# Shaping a minibinder against a Thermotogales thioesterase

The starting design is a helical minibinder of 94 residues, set against a putative thioesterase from Thermotogales. Nothing here has been made or tested: structures and binding effects alike are predictions.

Target sequence: MERFESLLGLNKSFEIATDESMVWDEDNELSYLHLVSTSSLFKEISATSFELLNNYLTEDETSVVTKVEIEHMAPVVVGERLVAGLRITDVSKNHVTFKALILRESQKIAEINLTRVVVSKNYLRRKAFEHS

Starting binder: NVREEVEEILRLGEENVLEAFKELLELAKKVLRKKKELSEEERFEDAALIAAGLVTLEDKAEEEKEELGEEELEEIKKIKVKVEIPIEEIEEQN

Predicted starting complex, target first:
């Protein structure tokens, strides 16, 4: 879709302030370590990618994540502050792919690639009613 | 490389946070001057490293704010504004 091709290379840096809601707690024995979960890092990147892309959508549109690849390279303890860079790396029709790099100081914590697909809100409403 | 320069700047910040801010500003200017000499991926990583260095120095300055004078704190605020390189819309990709 030619509409989104102008977004290629768009990037943003932002802070991720880690807090107790981000604790990795799948292992009850180790939850006291307060390590940041991979899913929490994804949630932060997903939310930011949504907000960034949403600035270019109409009121009748939204975007959903359809593909994610995560490499979580180093542990982080809750309370540490992270910086993320997010960049649009590919556009194909209504598919927009982002790459994120998450750092603590100079250390790479994670790399995330994700694809969002722009869809009609009405389409989603119709699909939800068909499943219910 | 920029990662190593940021690491050195952060070590300087343990002894003199104002000087570390000044060095980070000079690194940010150096990175900006490289323009198109770098790949887009390299520019993306460099910008993220500078932003992370800024956050780290801000935390250090907050820890030491009782020991820093008002003139030093004000200079740090001015440097922060200059280092914050906006990662804005895709001006160079359009």
């Amino acid at each position: 879709m030619e509409r989104f091709e102008s977004l290629l290379g768009l990037n943003k840096s932002f802070e991720i302030a880690t807090d107790e809601s981000m604790v990795w707690d799948e292992d009850n024995e180790l939850s006291y370590l307060h390590l940041v979960s991979t899913s929490s890092l994804f949630k932060e990147i997903s939310a930011t990618s949504f907000e960034l892309l949403n600035n270019y959508l109409t009121e009748d549109e939204t975007s959903v994540v359809t593909k994610v690849e995560i490499e979580h390279m180093a542990p982080v303890v809750v309370g540490e502050r992270l910086v993320a860079g997010l960049r649009i790396t590919d556009v194909s029709k209504n598919h927009v792919t982002f790459k994120a790099l998450i750092l603590r100081e100079s250390q790479k914590i994670a790399e995330i690639n994700l694809t969002r697909v722009v869809v009609s809100k009405n389409y989603l409403r119709r699909k939800a009613f068909e499943h219910s | 490389n920029v990662r190593e320069e940021v690491e050195e700047i952060l070590r300087l910040g343990e002894e003199n946070v104002l000087e570390a801010f000044k060095e980070l500003l000079e690194l940010a200017k150096k990175v900006l001057r490289k323009k198109k000499e770098l790949s887009e991926e390299e520019r993306f990583e460099d910008a993220a490293l500078i932003a992370a260095g800024l956050v780290t120095l801000e935390d250090k300055a907050e820890e030491e704010k009782e020991e820093l004078g008002e003139e030093e704190l004000e200079e740090i605020k001015k440097i922060k504004v200059k280092v914050e390189i906006p990662i804005e819309e895709i001006e160079e990709q359009n």

The binder's third helix lies across the target's strands, covering Val83, Gly85, Leu101 and Leu103, with salt bridges to target Arg81, Arg87, Lys99 and Lys108. Its first helix meets the target loop bearing Glu105 and Ser106.

Every substitution is made in the parent, the best binder so far.

## Design 1

Binder Leu10 packs against target Glu105. What follows from changing leucine 10 to aspartate?

The modelled interaction gets weaker, and no reliable pose emerges. Aspartate probably sacrifices packing while putting a negative charge beside another.

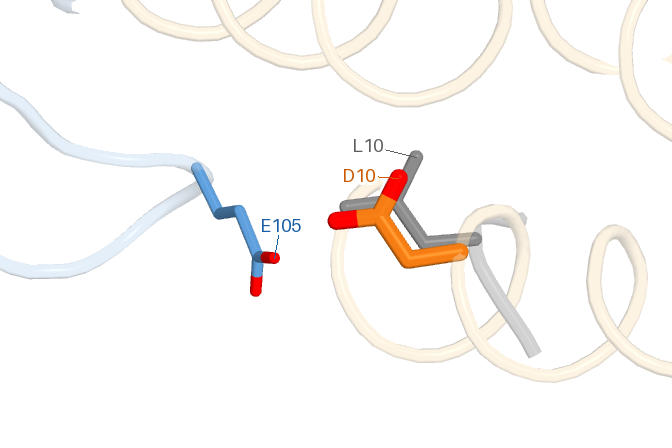
Leucine 10 to aspartate beside target Glu105, with the old side chain gray, the new one orange and the target blue. The close-ups each come from a single predicted structure, whose polar contacts are dashed; the text goes by what most predictions agree on, which may be fewer bonds.

## Design 2

How do alanine 52 to arginine, aspartate 59 to serine and isoleucine 90 to leucine fare? Ala52 rests on target Val83, Leu103 and Glu105, Asp59 pairs with target Arg81, and Ile90 has no regular partner.

The design is far less likely to bind, by the model, and its placement is uncertain. Arginine may crowd alanine's largely hydrophobic site, though the effects cannot be separated.

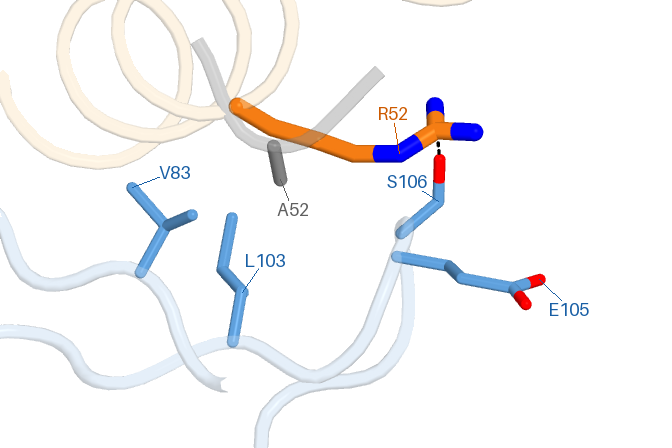
Alanine 52 to arginine, with target Val83, Leu103, Glu105 and Ser106.

## Design 3

Glu7 hydrogen-bonds to target Ser106, Leu49 touches target Leu103 and Ser106, and Ala52 sits nearby. What about glutamate 7 to leucine, leucine 49 to tyrosine and alanine 52 to isoleucine?

The modelled interaction gets much weaker, with no dependable arrangement. Leucine cannot supply the hydrogen bond, and the larger side chains may not fit.

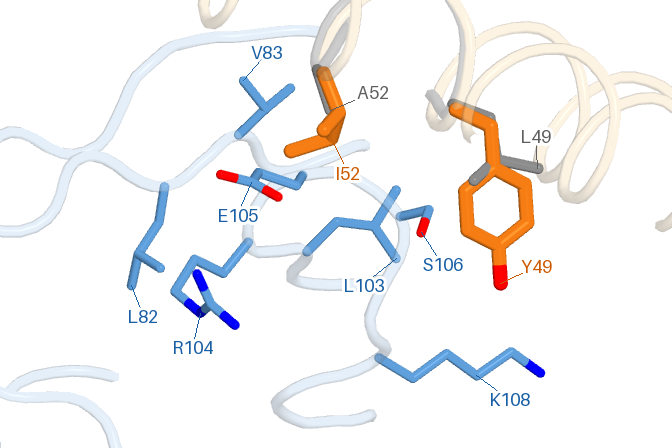
Alanine 52 to isoleucine and leucine 49 to tyrosine, overlaid on the parent's pose near target Val83, Leu103 and Ser106.

## Design 4

Asp59 forms a salt bridge with target Arg81. What does aspartate 59 to threonine do alone?

The modelled interaction gets much stronger, and this becomes the parent. Thr59 hydrogen-bonds to Arg81, while binder Glu58 takes over the salt bridge. Binder Glu91 gains contact with target Asn11 and Lys12, though binder Glu45 loses target Lys108. A neutral hydroxyl beside a single acid may suit the arginine better than neighboring acids do.

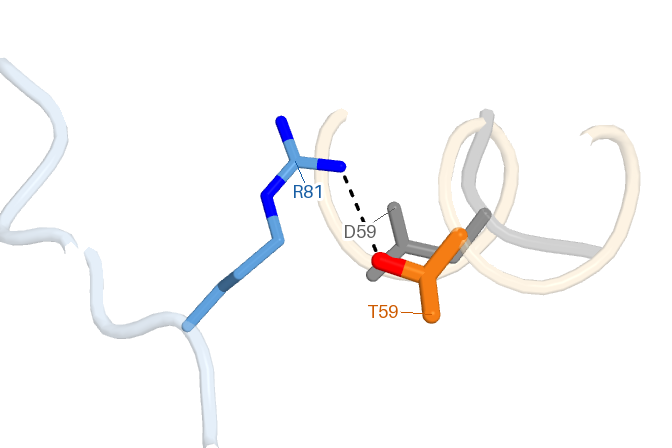
Aspartate 59 to threonine beside target Arg81.

## Design 5

Gln93, in the binder's tail, hydrogen-bonds to the backbone of target Leu8 and touches target Gly9. How does glutamine 93 to leucine turn out?

By the model, binding is far less likely. Leu93 finds no lasting contact, and binder Glu91 loses target Asn11 and Lys12. Binder Glu45 regains target Lys108 and Leu101 but approaches the like-charged target Glu111. In this parent, glutamine may help hold the tail down.

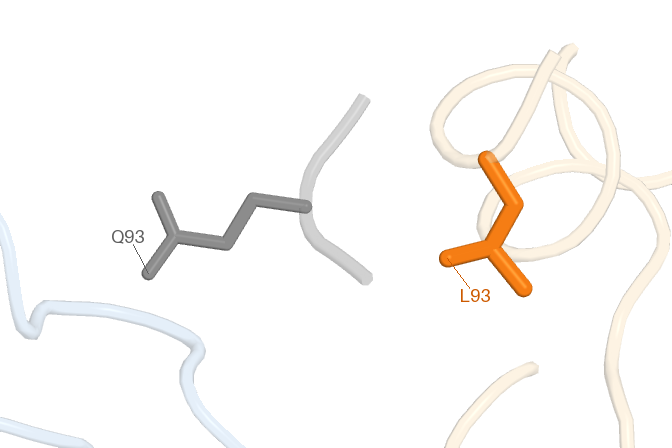
Glutamine 93 to leucine, with the parent overlaid on the new pose and no target residue near enough to draw.

## Design 6

What comes of phenylalanine 44 to tyrosine, alanine 48 to isoleucine and glutamate 58 to glutamine? Phe44 covers target Gly85 to Arg87 and Lys99 to Leu101, Ala48 grazes target Val83, Gly85 and Leu103, and Glu58 pairs with target Arg81.

A much weaker modelled interaction results, without a trustworthy pose. Glutamine cannot keep the salt bridge, and either larger side chain could crowd the strands.

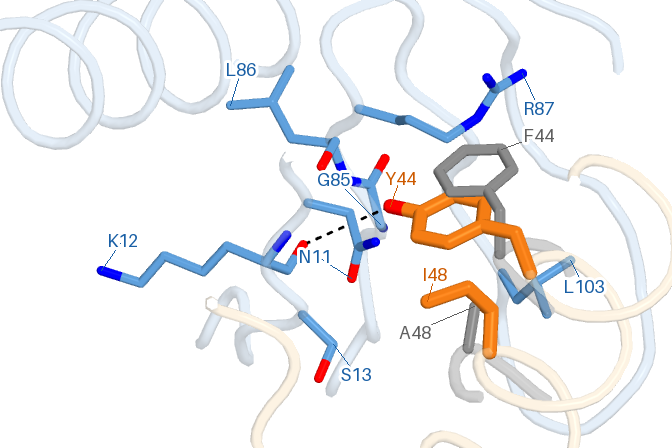
Phenylalanine 44 to tyrosine and alanine 48 to isoleucine, near target Asn11, Gly85, Arg87 and Leu103.

## Design 7

Glu40 pairs with target Arg87, Phe44 spans the strands, and Ala51 brushes target Ser13 and Val83. How do glutamate 40 to arginine, phenylalanine 44 to methionine and alanine 51 to valine perform?

The model finds this design far less likely to bind and cannot place it reliably. Repulsion from Arg87 and loss of the flat ring are both plausible causes.

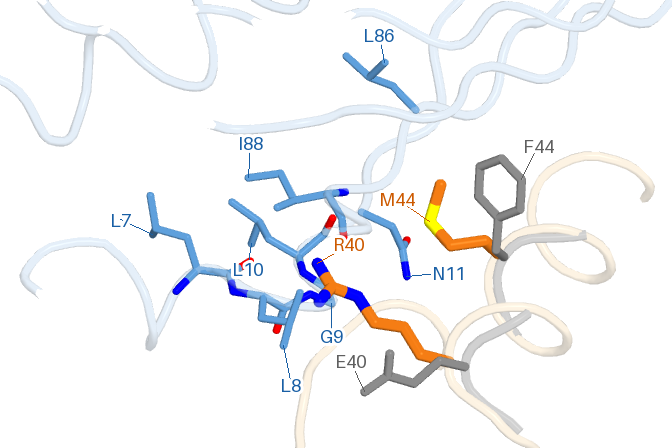
Phenylalanine 44 to methionine and glutamate 40 to arginine, overlaid on the parent's pose near target Gly9, Asn11 and Leu86.

## Design 8

Leu18 and Asn94 have no steady partners, while Phe44 lies on the strands. What happens with leucine 18 to lysine, phenylalanine 44 to tryptophan and asparagine 94 to aspartate?

The modelled interaction gets much weaker. Trp44 keeps most of the ring's contacts but loses target Leu86, and binder Glu91 leaves target Asn11 and Lys12. Lys18 and Asp94 remain unengaged. The bigger ring may shift the binder, though the other substitutions could contribute.

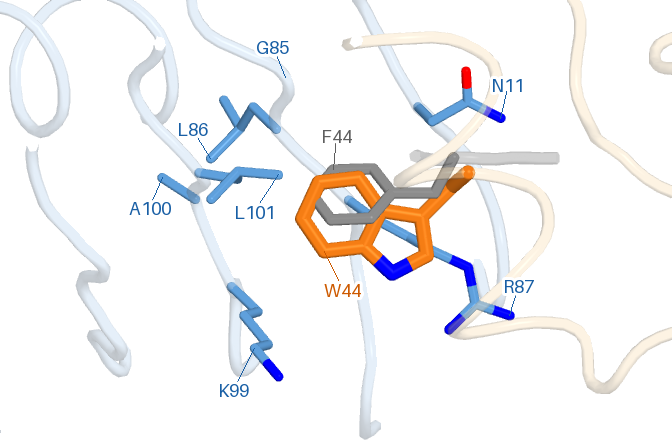
Phenylalanine 44 to tryptophan, over target Gly85, Leu86, Arg87 and Leu101.

## Design 9

Arg3 grazes target Ser106, binder Leu10 touches target Glu105, and Gln93 bonds to target Leu8. What do arginine 3 to lysine, leucine 10 to isoleucine and glutamine 93 to lysine achieve?

The modelled interaction is essentially unchanged, so the parent stays. Lys3 and Ile10 keep their predecessors' contacts, and Lys93 hydrogen-bonds to the backbone of target Ser6 and Leu8. Each seems to fill the old role.

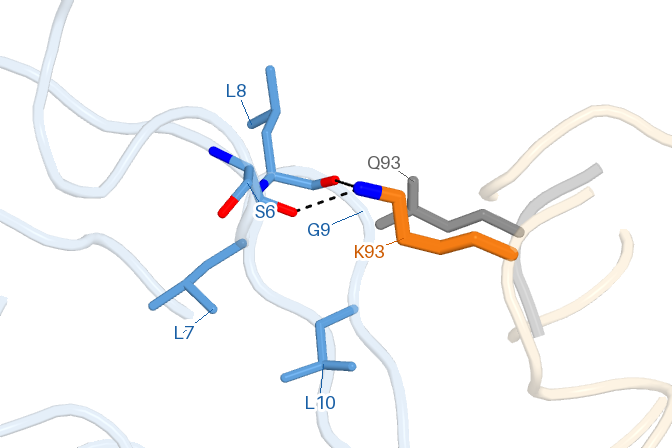
Glutamine 93 to lysine, along target Ser6 to Leu10.

## Design 10

How does the binder take glutamate 40 to tyrosine, glutamate 41 to tryptophan and valine 55 to phenylalanine? The glutamates pair with target Arg87 and Lys99 respectively, and Val55 meets target Glu15, Arg81 and Val83.

Binding becomes far less likely, by the model, with no convincing pose. The rings cannot form salt bridges and may be too bulky.

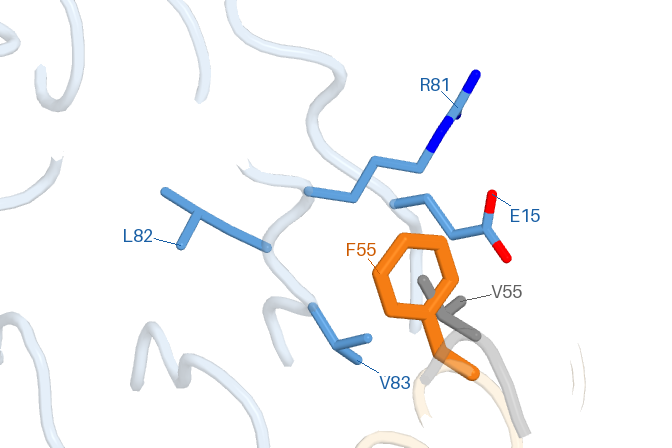
Valine 55 to phenylalanine, near target Glu15, Arg81 and Val83.

## Design 11

Glu40 pairs with target Arg87, Asp46 has no steady partner, and Ala48 only just reaches the strands. What results from glutamate 40 to aspartate, aspartate 46 to alanine and alanine 48 to valine?

The modelled interaction gets stronger, and all three carry forward. Val48 packs on target Gly85 and Leu103, Asp40 merely brushes Arg87, and Ala46 stays unengaged. Binder Phe44 gains target Asn11 while leaving Lys99 and Ala100. Valine plausibly fills a shallow gap over the glycine, but it is not tested alone.

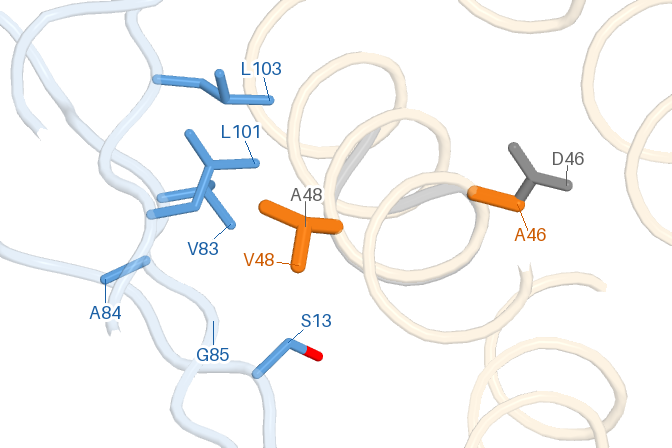
Alanine 48 to valine and aspartate 46 to alanine, with target Val83, Gly85 and Leu103.

## Design 12

Ser39 and Lys77 lack regular partners, and Gln93 holds target Leu8 and Gly9. What about serine 39 to threonine, lysine 77 to glutamate and glutamine 93 to leucine?

By the model, binding is about as likely as before, and the parent stands. None of the new residues engages steadily. Binder Val48 gains target Leu101, but binder Phe44 loses target Asn11, and binder Glu91 loses backbone hydrogen bonds with target Asn11 and Ser13. The contacts do not clearly explain why leucine is tolerated here.

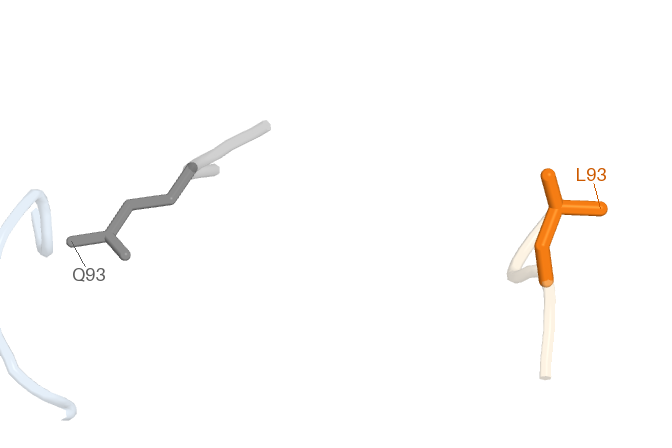
Glutamine 93 to leucine, with the parent overlaid on the new pose and no target residue within drawing range.

## Design 13

Pro86 and Glu92 make no lasting contact, while Gln93 still meets target Leu8 and Gly9. How do proline 86 to valine, glutamate 92 to alanine and glutamine 93 to leucine fare?

A stronger modelled interaction makes this the parent. Val86 and Ala92 stay unengaged, but Leu93 packs on target Gly9 and Leu10. Binder Arg3 and Arg43 hydrogen-bond to the backbone of target Ser106 and Gly9 respectively, while binder Glu91 loses its backbone bond to target Asn11. Since leucine found no partner in designs 5 and 12, the accompanying substitutions may reposition the tail.

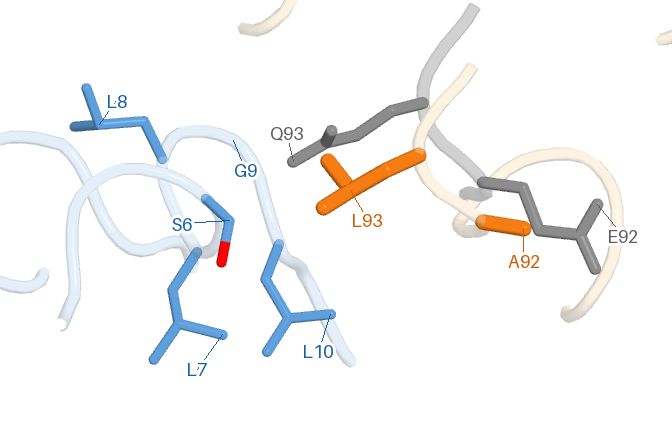
Glutamine 93 to leucine and glutamate 92 to alanine, along target Ser6 to Leu10.

## Design 14

What follows from phenylalanine 44 to serine, leucine 49 to methionine and threonine 59 to aspartate? Phe44 covers the strands, Leu49 meets target Leu103 and Ser106, and Thr59 bonds to target Arg81.

The modelled interaction gets much weaker, and the pose is unresolved. Serine gives up the ring's broad surface, and aspartate reverses design 4, so both probably contribute.

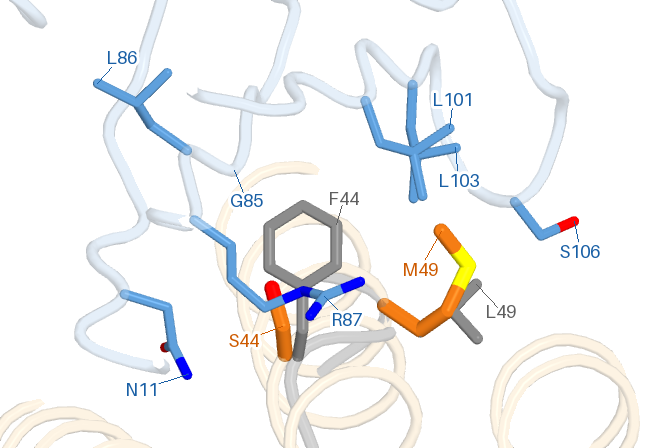
Phenylalanine 44 to serine and leucine 49 to methionine, overlaid on the parent's pose near target Gly85, Leu101 and Leu103.

## Design 15

Val48 sits on target Gly85 and Leu103, Glu91 touches target Asn11 and Lys12 and hydrogen-bonds to Ser13, and Leu93 meets target Gly9 and Leu10. What do valine 48 to arginine, glutamate 91 to glutamine and leucine 93 to histidine bring?

This design is far less likely to bind, by the model, and lacks a credible placement. Arginine may bury a charge in a tight space, while the others may loosen the tail.

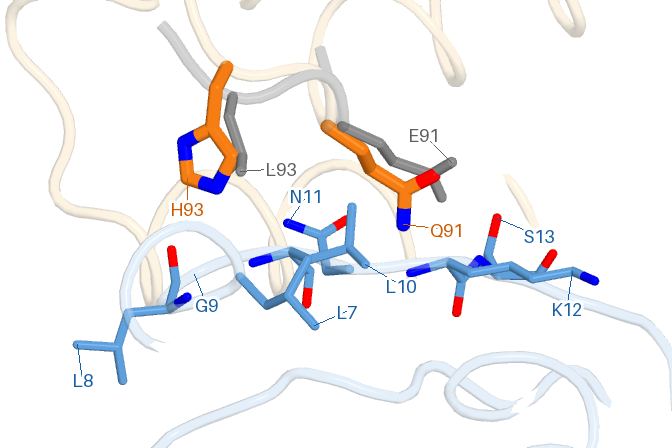
Glutamate 91 to glutamine and leucine 93 to histidine, overlaid on the parent's pose along target Leu7 to Ser13.

## Design 16

With Val48 resting on target Gly85 and Leu103, what does valine 48 to tryptophan do alone?

The modelled interaction gets much weaker, leaving no reliable pose. The gap probably has room for valine but not for a double ring.

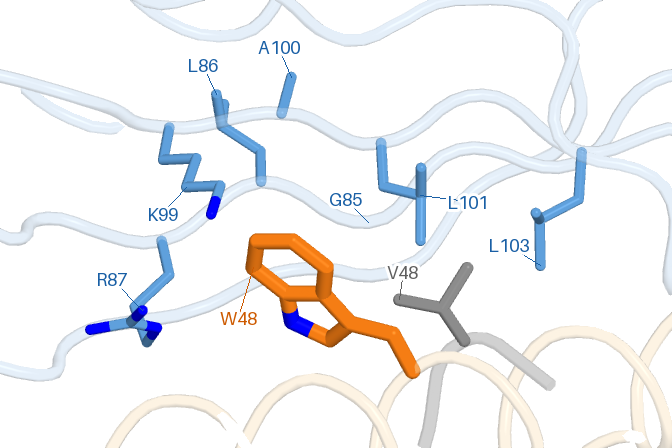
Valine 48 to tryptophan, near target Gly85, Leu101 and Leu103.

## What this target wants

Design 13 is the best overall, with a confidently predicted interface and a much stronger modelled interaction than the start. It carries Asp40, Ala46, Val48, Thr59, Val86, Ala92 and Leu93.

Final binder: NVREEVEEILRLGEENVLEAFKELLELAKKVLRKKKELSDEERFEAAVLIAAGLVTLETKAEEEKEELGEEELEEIKKIKVKVEIVIEEIEALN

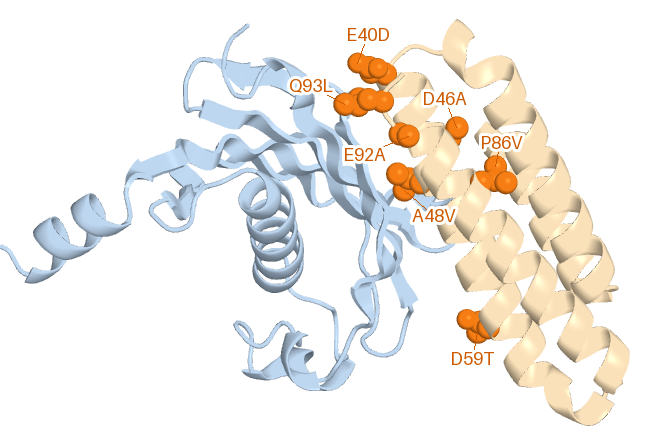
The final complex, with the target pale blue, the binder pale orange and side chains differing from the start as orange spheres.

The predictions favor a close-fitting hydrophobic face on the third helix: Phe44, Val48, Leu49, Ala52 and Val55, covering the strands around target Val83, Gly85, Leu101 and Leu103. Every design replacing Phe44, or enlarging the others beyond these sizes, fares far worse, although only Trp48 is tested alone.

At the edges, they favor binder Thr59 and Glu58 at target Arg81, binder Glu41 at target Lys99, and binder Arg3 and Glu7 hydrogen-bonding to target Ser106. Binder Arg43, Glu91 and Leu93 hold the target strand from Gly9 to Ser13, though leucine's value depends on the surrounding sequence.

They disfavor aspartate at binder positions 10 and 59, and bulky or charged side chains in the middle of the hydrophobic face.